# Shaping a Minibinder Against an Icd-like Protein

Our target was the host cell division inhibitor Icd-like protein from Enterobacteriaceae, or possibly one domain of it.

Target sequence: MAKPQCTQTHPKYQYRFMALDRADRQAKPCKIIVEATSEHEARKVLAPHYILSLSAVLPVQEVSHV

The site combined a largely hydrophobic stretch of strands with a positively charged loop and a neighbouring helix. Facing it was a minibinder of 91 residues.

Starting design: GLEFVAVARIEDNEAEIGDFKVKVKFESDNKVIVTVDGKEYVVDKDDDEFDDYGGIFYKDIILEKDGKRYKLVIDVDDDKNIVAFLWRILN

The predicted pose of the binder on its target:
């Protein structure tokens, strides 16, 4: 019987960016949060639309109920 | 942690961002010389972070001034638009 723990899971992180719309020169910077396995993966989704600066990286792991 | 200070589009090869004067000069389509308060930094598409989503490249530059540390992020797009983010590094 195959063990499910043999899968190669990649931990996900919450990537927090300050972002500026590339096309709208009047836009104000805004905060964007993306869950991804790497910074490169997070940026790949957003970068065609936003100029990004990374503000924080947090592990995506729910702490048990507090 | 990081505290956001400012963002600026660099439109005339110069900008002030926070307490820093930032100058830029393209050496080639793939290479930008960034000068911050007289110190030169190289942002080179072939050596620095390059994203395969349209030829955009960027670099994090660590700055120190008056005992404080900052992160300057330079983003260069396909149309040679340059944007700078400035963060204060908090510890």
């Amino acid at each position: 019987m195959a063990k499910p723990q043999c899968t190669q899971t990649h931990p996900k992180y919450q990537y927090r960016f300050m972002a500026l719309d590339r096309a709208d020169r009047q836009a104000k910077p805004c905060k964007i949060i993306v869950e991804a396995t790497s910074e490169h993966e997070a940026r790949k989704v957003l970068a065609p639309h936003y100029i990004l600066s990374l503000s924080a990286v947090l592990p995506v792991q729910e702490v048990s109920h507090v | 942690g990081l505290e956001f200070v400012a963002v600026a589009r660099i439109e005339d090869n110069e900008a002030e961002i926070g307490d820093f004067k930032v100058k830029v000069k393209f050496e080639s389509d793939n290479k930008v010389i960034v000068t911050v308060d007289g110190k030169e930094y190289v942002v080179d598409k072939d050596d620095d972070e390059f994203d395969d989503y349209g030829g955009i490249f960027y670099k994090d530059i660590i700055l120190e001034k008056d005992g404080k540390r900052y992160k300057l992020v330079i983003d260069v797009d396909d149309d040679k638009n340059i944007v700078a983010f400035l963060w204060r590094i908090l510890n």

On the target, the strands presented Met18, Leu20, Asp21 and the run from Ile51 to Ser55. The loop carried Arg22, Arg25 and Pro29, while the helix offered Glu39, His40, Arg43, Lys44, Ala47 and Pro48.

Every structure and outcome here was computed, and none was checked by experiment. Each candidate was made from, and compared with, the best design so far, which we will call the template.

## 1. Ile56→Thr

We begin on the binder's seventh strand, where Ile56 rested against the target's Arg22. With threonine there, the modelled interface improved, and this candidate became the template.

Thr56 only grazed Arg22. Elsewhere, binder Arg9 gained contact with target Leu20, while binder Tyr53 left target Arg43 and Lys44, and binder Asp75 lost its salt bridge to Arg22. That mixed exchange offered no clear explanation, although a small polar residue may have suited the charged surroundings.

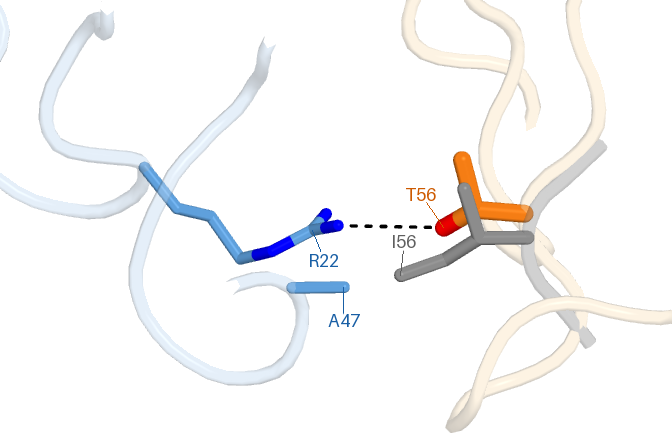
Ile56→Thr beside target Arg22 and Ala47, with the old side chain in gray, the new one in orange and target residues in blue. These views use one predicted model apiece and draw its polar contacts as dashes; a bond that most other predictions lack is treated as absent in the text.

## 2. Leu2→His

Leu2, on the binder's first strand, lay against target Ser55. The modelled interface deteriorated with histidine in its place.

His2 made only glancing contact with target Leu54 and Ser55. Its flat, polar ring probably fitted this spot less snugly than leucine had.

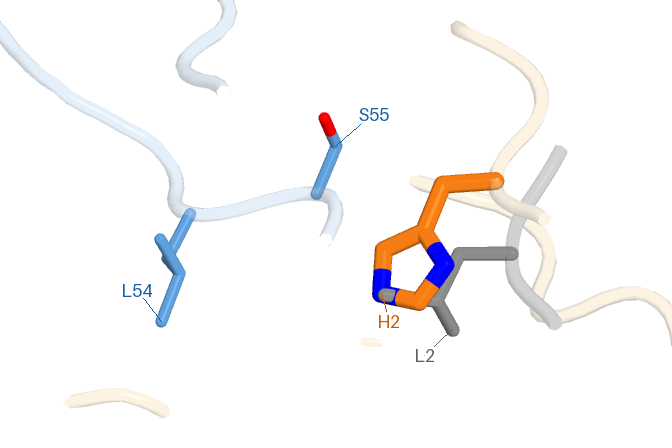
Leu2→His near target Leu54 and Ser55.

## 3. Arg9→Gln

Further along that strand, Arg9 touched target Leu20 and hydrogen-bonded to the backbone of target Asp21. Glutamine made the modelled interface deteriorate.

Gln9 kept neither contact and merely brushed target Arg25. Binder Tyr53 gained contacts with the target helix, while binder Tyr58 lost a hydrogen bond to target Glu39. Glutamine was probably too short to reach arginine's partners.

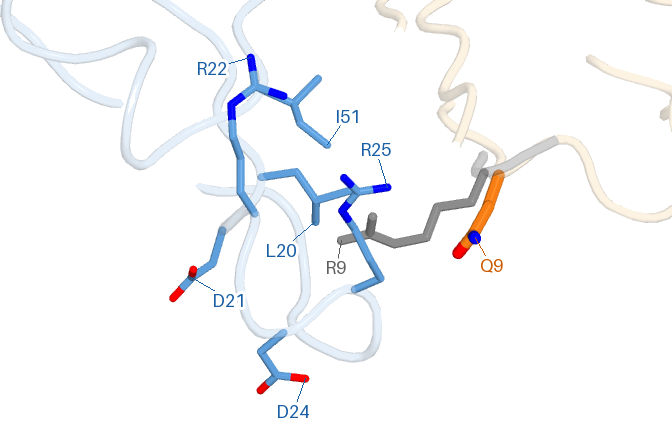
Arg9→Gln among target Leu20, Asp21 and Arg25.

## 4. Thr56→Val

Back at binder position 56, threonine had only faint contact with target Arg22. When valine replaced it, the modelled interface deteriorated.

Valine touched Arg22 just as lightly, and binder Tyr53 lost contact with target Pro48. Notice that valine has nearly threonine's shape, with a methyl in place of the hydroxyl. Together with the isoleucine comparison, this suggested that polarity mattered here.

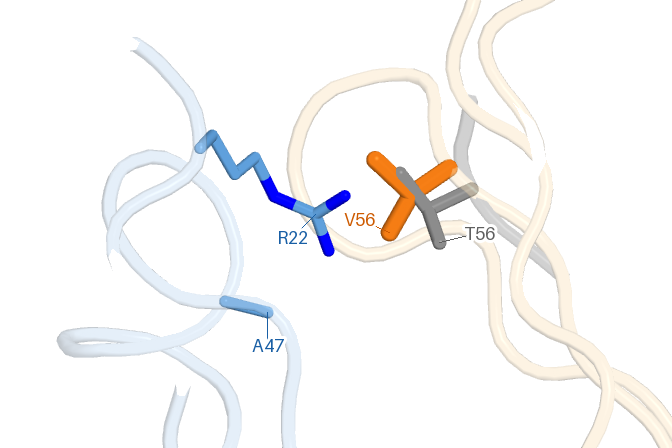
Thr56→Val beside target Arg22 and Ala47.

## 5. Asp52→Glu/Leu72→Ile

Asp52, in a binder loop, skimmed target Arg43, while Leu72 on the eighth strand had no lasting contact with the target. The modelled interface improved, and both replacements entered the template.

Glu52 hydrogen-bonded to target His40, and Ile72 remained out of contact. Binder Asp51 gained a salt bridge to Arg43, and binder Tyr53 settled against His40 with a hydrogen bond. Glutamate's extra reach may have helped seat this loop on the helix, but neither replacement was tried alone.

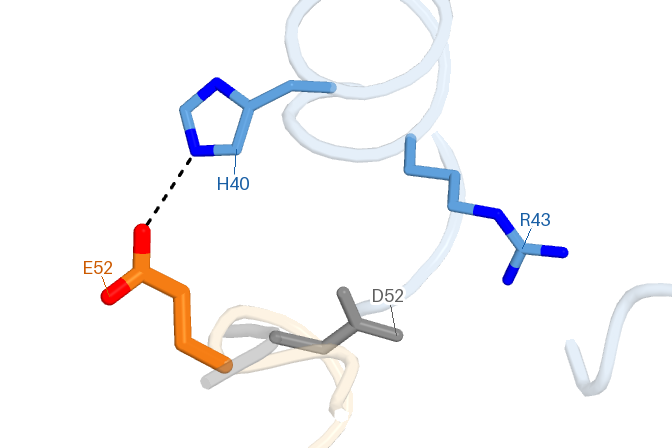
Asp52→Glu with target His40 and Arg43.

## 6. Tyr53→Lys

In that binder loop, Tyr53 now hydrogen-bonded to target His40 and leaned on both His40 and Lys44. The modelled interface deteriorated on the switch to lysine.

Lys53 found no stable partner, and the salt bridge from binder Asp51 to target Arg43 disappeared. Losing the broad ring probably hurt, as may bringing a positive charge toward an already basic helix.

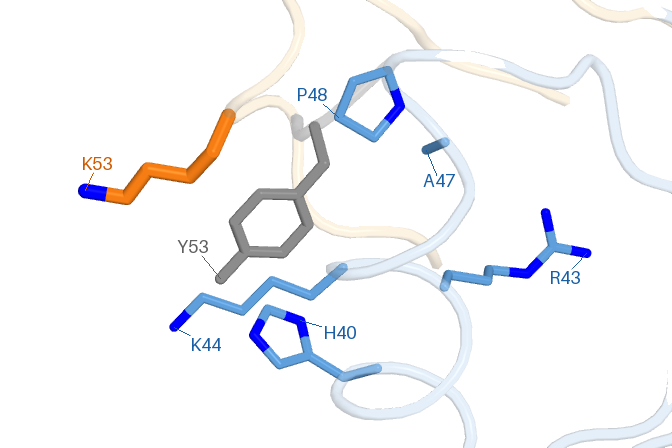
Tyr53→Lys alongside target His40, Arg43 and Lys44.

## 7. Glu14→Asp/Gly54→Gln

Glu14, on the binder's second strand, had no regular target partner, and Gly54 in the binder loop lightly touched target Arg22 and Ala47. With both replaced, the modelled interface deteriorated.

Asp14 stayed uninvolved, while Gln54 hydrogen-bonded to Arg22 and pressed against Ala47. However, binder Glu52 and Tyr53 lost their hydrogen bonds to target His40, and binder Val83 left target Leu20. A side chain at position 54 may have distorted the loop, though its effect was not isolated.

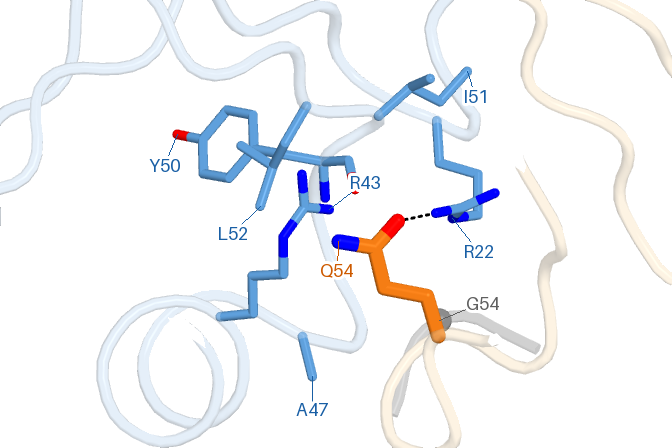
Gly54→Gln near target Arg22, Arg43 and Ala47.

## 8. Glu11→Gln

Glu11, in another binder loop, formed a salt bridge with target Arg25. Its neutral counterpart left the modelled interface essentially unchanged, and the template kept glutamate.

Gln11 scarcely reached Arg25. The bridge apparently contributed little on its own, as is common for charge pairs that compete with water.

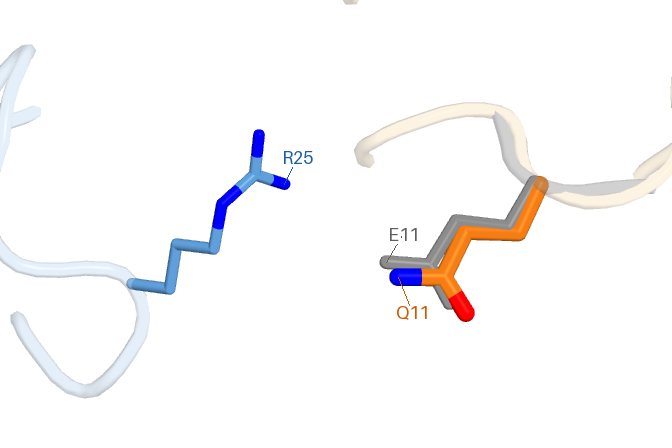
Glu11→Gln beside target Arg25.

## 9. Arg9→Asp

Binder Arg9 lay against target Leu20 and Arg25, close to the latter's positive charge, and bonded to the target's Asp21 backbone. After this charge reversal, the modelled interface deteriorated sharply.

Asp9 formed a salt bridge with Arg25, but the Leu20 and Asp21 contacts vanished, and binder Glu11 lost its own bridge to Arg25. Arginine's length and hydrogen bonding seemed to outweigh the cost of neighbouring a like charge.

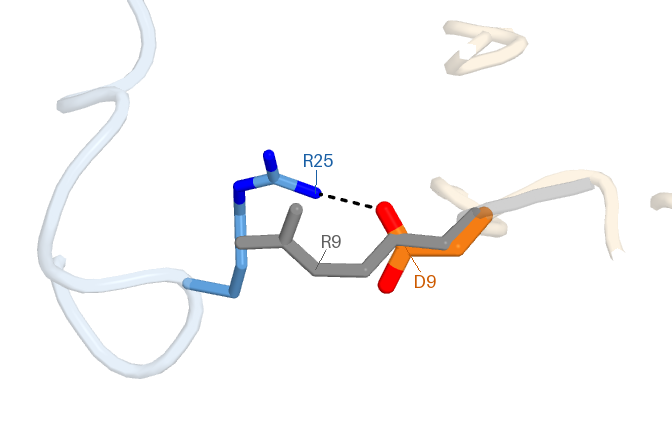
Arg9→Asp beside target Arg25, with the old binder laid onto the new pose.

## 10. Phe4→Leu/Phe85→Leu

Phe4, on the binder's first strand, covered target Met18 and Pro29. Phe85, on its ninth, spanned target Met18, Ile51, Leu52 and Ser53. With leucine at both positions, the modelled interface deteriorated.

Leu4 retained only Pro29, and Leu85 only Ile51. The binder shifted, gaining other contacts along the target strands, while its Val7 left Pro29 and its Arg9 left target Leu20 and Asp21. The smaller side chains probably covered the hydrophobic patch less fully, though their separate effects remained unknown.

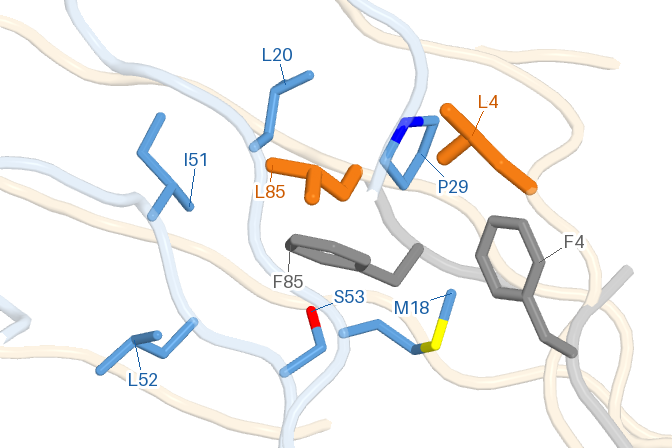
Phe4→Leu/Phe85→Leu facing target Met18, Pro29, Ile51, Leu52 and Ser53.

## 11. Leu2→Ala/Tyr53→Arg

Binder Leu2 met target Ser55, and binder Tyr53 engaged target His40 and Lys44. This pair of replacements caused the modelled interface to deteriorate.

Ala2 fell out of contact. Arg53 touched target Ala47 but approached the like charge of target Arg22, and binder Asp51 lost its bridge to target Arg43. Either replacement could have been responsible, since both removed existing contacts.

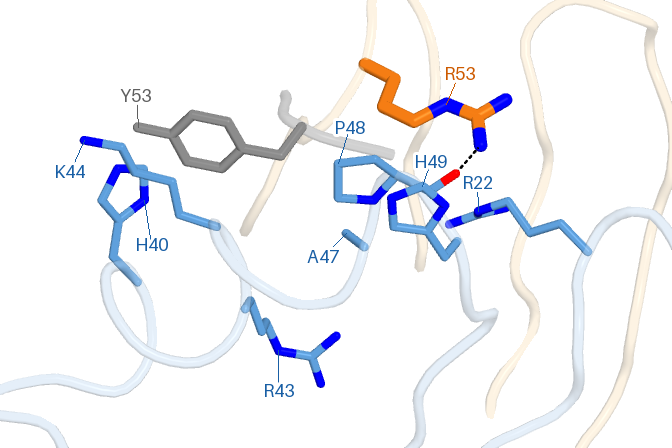
Tyr53→Arg among target Arg22, His40, Lys44 and Ala47.

## 12. Arg9→Gln/Asp51→Trp

Binder Arg9 contacted target Leu20, Asp21 and Arg25, while Asp51, on the binder's sixth strand, formed a salt bridge with target Arg43. In this candidate, the modelled interface deteriorated.

Gln9 only brushed Arg25, and Trp51 made no sustained contact. Binder Glu52 also lost its bond to target His40, and binder Val83 left Leu20. Glutamine had already been unfavorable alone, so we cannot say how much the tryptophan cost.

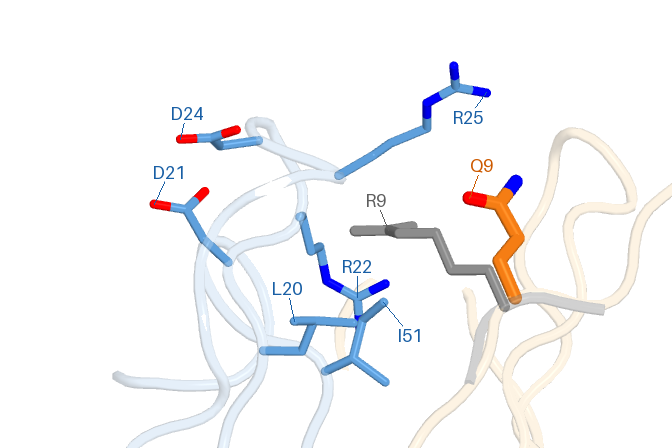
Arg9→Gln with target Leu20, Asp21 and Arg25.

## 13. Trp87→Ser

Trp87, on the binder's ninth strand, stretched across target Met18, Ser53 and Ser55 and hydrogen-bonded to Ser53. With serine, the modelled interface held roughly level, and the template retained tryptophan.

Ser87 hardly reached Met18 and Ser53, but binder Leu2 picked up both, and binder Lys71 bonded to the target's Leu54 backbone. These gains may have offset the missing ring, along with contacts lost by binder Val7 and Arg9.

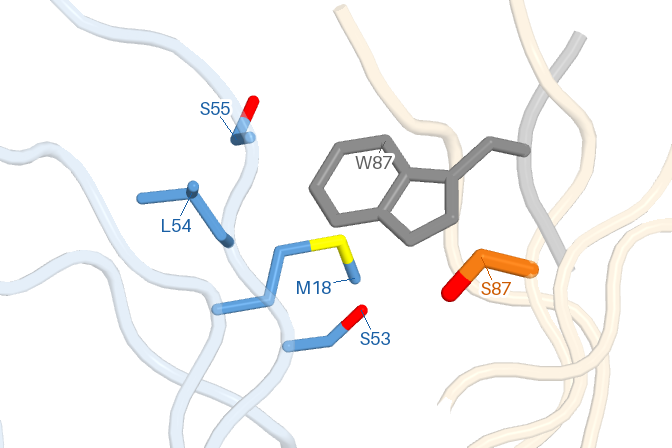
Trp87→Ser over target Met18, Ser53, Leu54 and Ser55.

## 14. Tyr58→Arg/Phe85→Met

Tyr58, on the binder's seventh strand, rested on target Arg43, and binder Phe85 covered target Met18 and Ile51 through Ser53. Here the modelled interface deteriorated severely.

Arg58 put a positive charge beside Arg43, while Met85 touched only target Leu20 and Ile51. Binder Arg9 and Glu52 lost their hydrogen bonds, despite gains elsewhere that included a bridge from binder Asp75 to target Arg22. Repulsion and lost aromatic coverage plausibly both contributed.

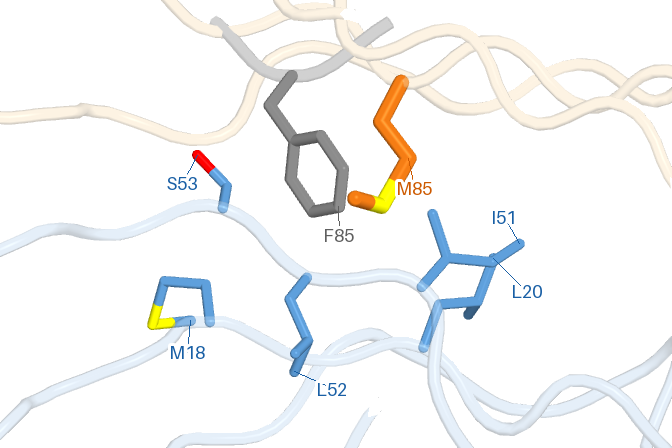
Phe85→Met facing target Met18, Leu20 and Ile51 through Ser53.

## 15. Arg9→Glu/Phe85→Val

Binder Arg9 reached target Leu20, Asp21 and Arg25, and binder Phe85 sat on the target patch around Met18 and Ile51. The modelled interface deteriorated when both were exchanged.

Glu9 formed a salt bridge with Arg25 as binder Glu11 lost its own, and Val85 only skimmed Leu20 and Ile51. The binder moved, with its Phe4 leaving Met18 and its Leu2 arriving there. A new charge pair apparently could not compensate for shortening both side chains.

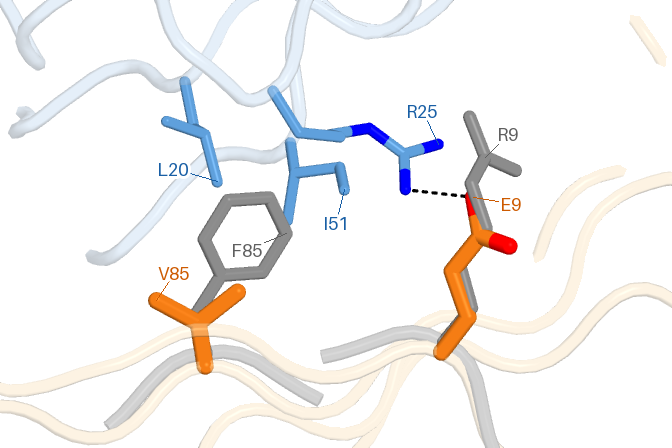
Arg9→Glu/Phe85→Val near target Leu20, Arg25 and Ile51, with the old binder laid onto the new pose.

## 16. Glu49→Lys

Glu49, on the binder's sixth strand, had no persistent contact with the target. Reversing its charge improved the modelled interface, so Lys49 joined the template.

Lysine found no target partner either. The contacts did not explain this result.

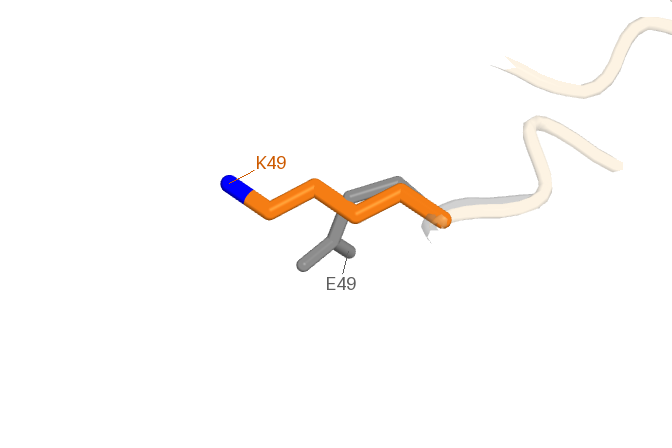
Glu49→Lys, with no target residue close enough to be drawn.

## 17. Tyr53→His/Val83→Trp

Binder Tyr53 touched target His40, Lys44 and Pro48, with a hydrogen bond to His40. Val83, on the binder's ninth strand, nestled against target Leu20 and Ile51. The two replacements made the modelled interface deteriorate.

His53 kept the His40 and Lys44 contacts but lost Pro48, and Trp83 retained only Ile51. The backbone of binder Gly54 gained a bond to target Arg22, but binder Arg9 lost its hold on Leu20, Asp21 and Arg25. The bulky tryptophan may have crowded that region, although it was never tried alone.

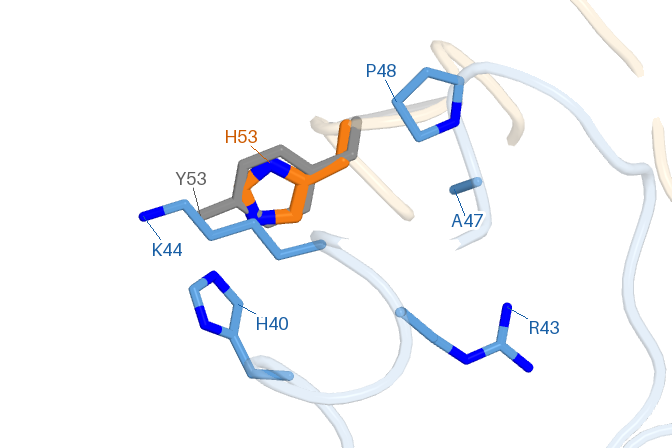
Tyr53→His alongside target His40, Lys44 and Pro48.

## 18. Glu11→Asp/Asp75→Asn

Binder Glu11 formed a salt bridge with target Arg25, and Asp75, on the binder's eighth strand, lay against target Ile51. The modelled interface improved, and both replacements were carried forward.

Asp11 and Asn75 preserved those contacts, while binder Thr56 and the backbone of binder Gly54 gained hydrogen bonds to target Arg22. Removing a charge beside hydrophobic Ile51 may have lowered the cost of excluding water, but the credit belonged to the pair.

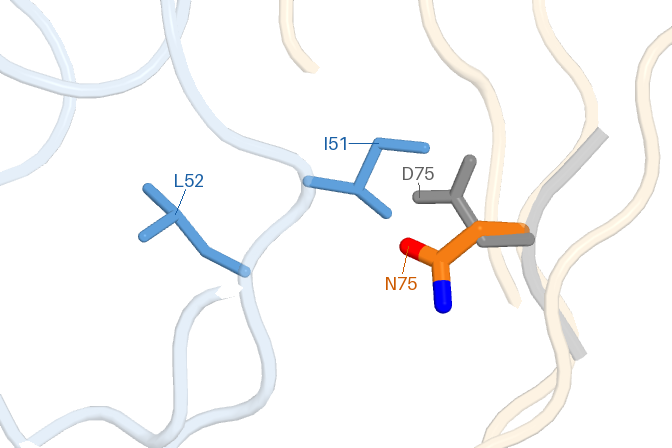
Asp75→Asn beside target Ile51 and Leu52.

## What this target wanted

That last candidate was the best overall, with a modelled interface greatly improved over the start. It carried Glu11→Asp/Glu49→Lys/Asp52→Glu/Ile56→Thr/Leu72→Ile/Asp75→Asn.

Final design: GLEFVAVARIDDNEAEIGDFKVKVKFESDNKVIVTVDGKEYVVDKDDDKFDEYGGTFYKDIILEKDGKRYKIVINVDDDKNIVAFLWRILN

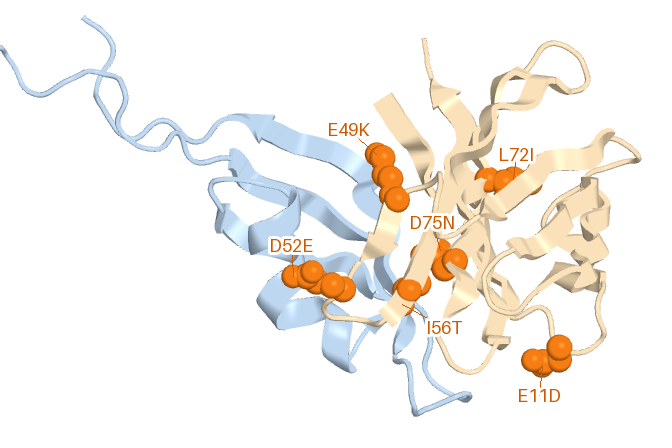
The whole final complex, with the target in pale blue, the binder in pale orange and side chains that differ from the start as orange spheres.

Over the target's Met18, Leu20 and Ile51, the predictions favored aromatic rings at binder positions 4 and 85 and a compact hydrophobic residue at 83, although that evidence came from paired replacements. Leucine was preferred at binder position 2, whereas Trp87 was replaceable despite its broad contacts.

Toward the target loop, they favored a long arginine at binder position 9, reaching the target's Asp21 backbone, and a small polar threonine at 56 beside target Arg22. Glycine seemed suited to position 54, and the charge at 11 mattered little.

Along the target helix, they favored acidic residues at binder positions 51 and 52, facing target Arg43 and His40, and tyrosines at 53 and 58. They argued against positive charges in place of those tyrosines, against shrinking the phenylalanines, and against trading Arg9's reach for a salt bridge.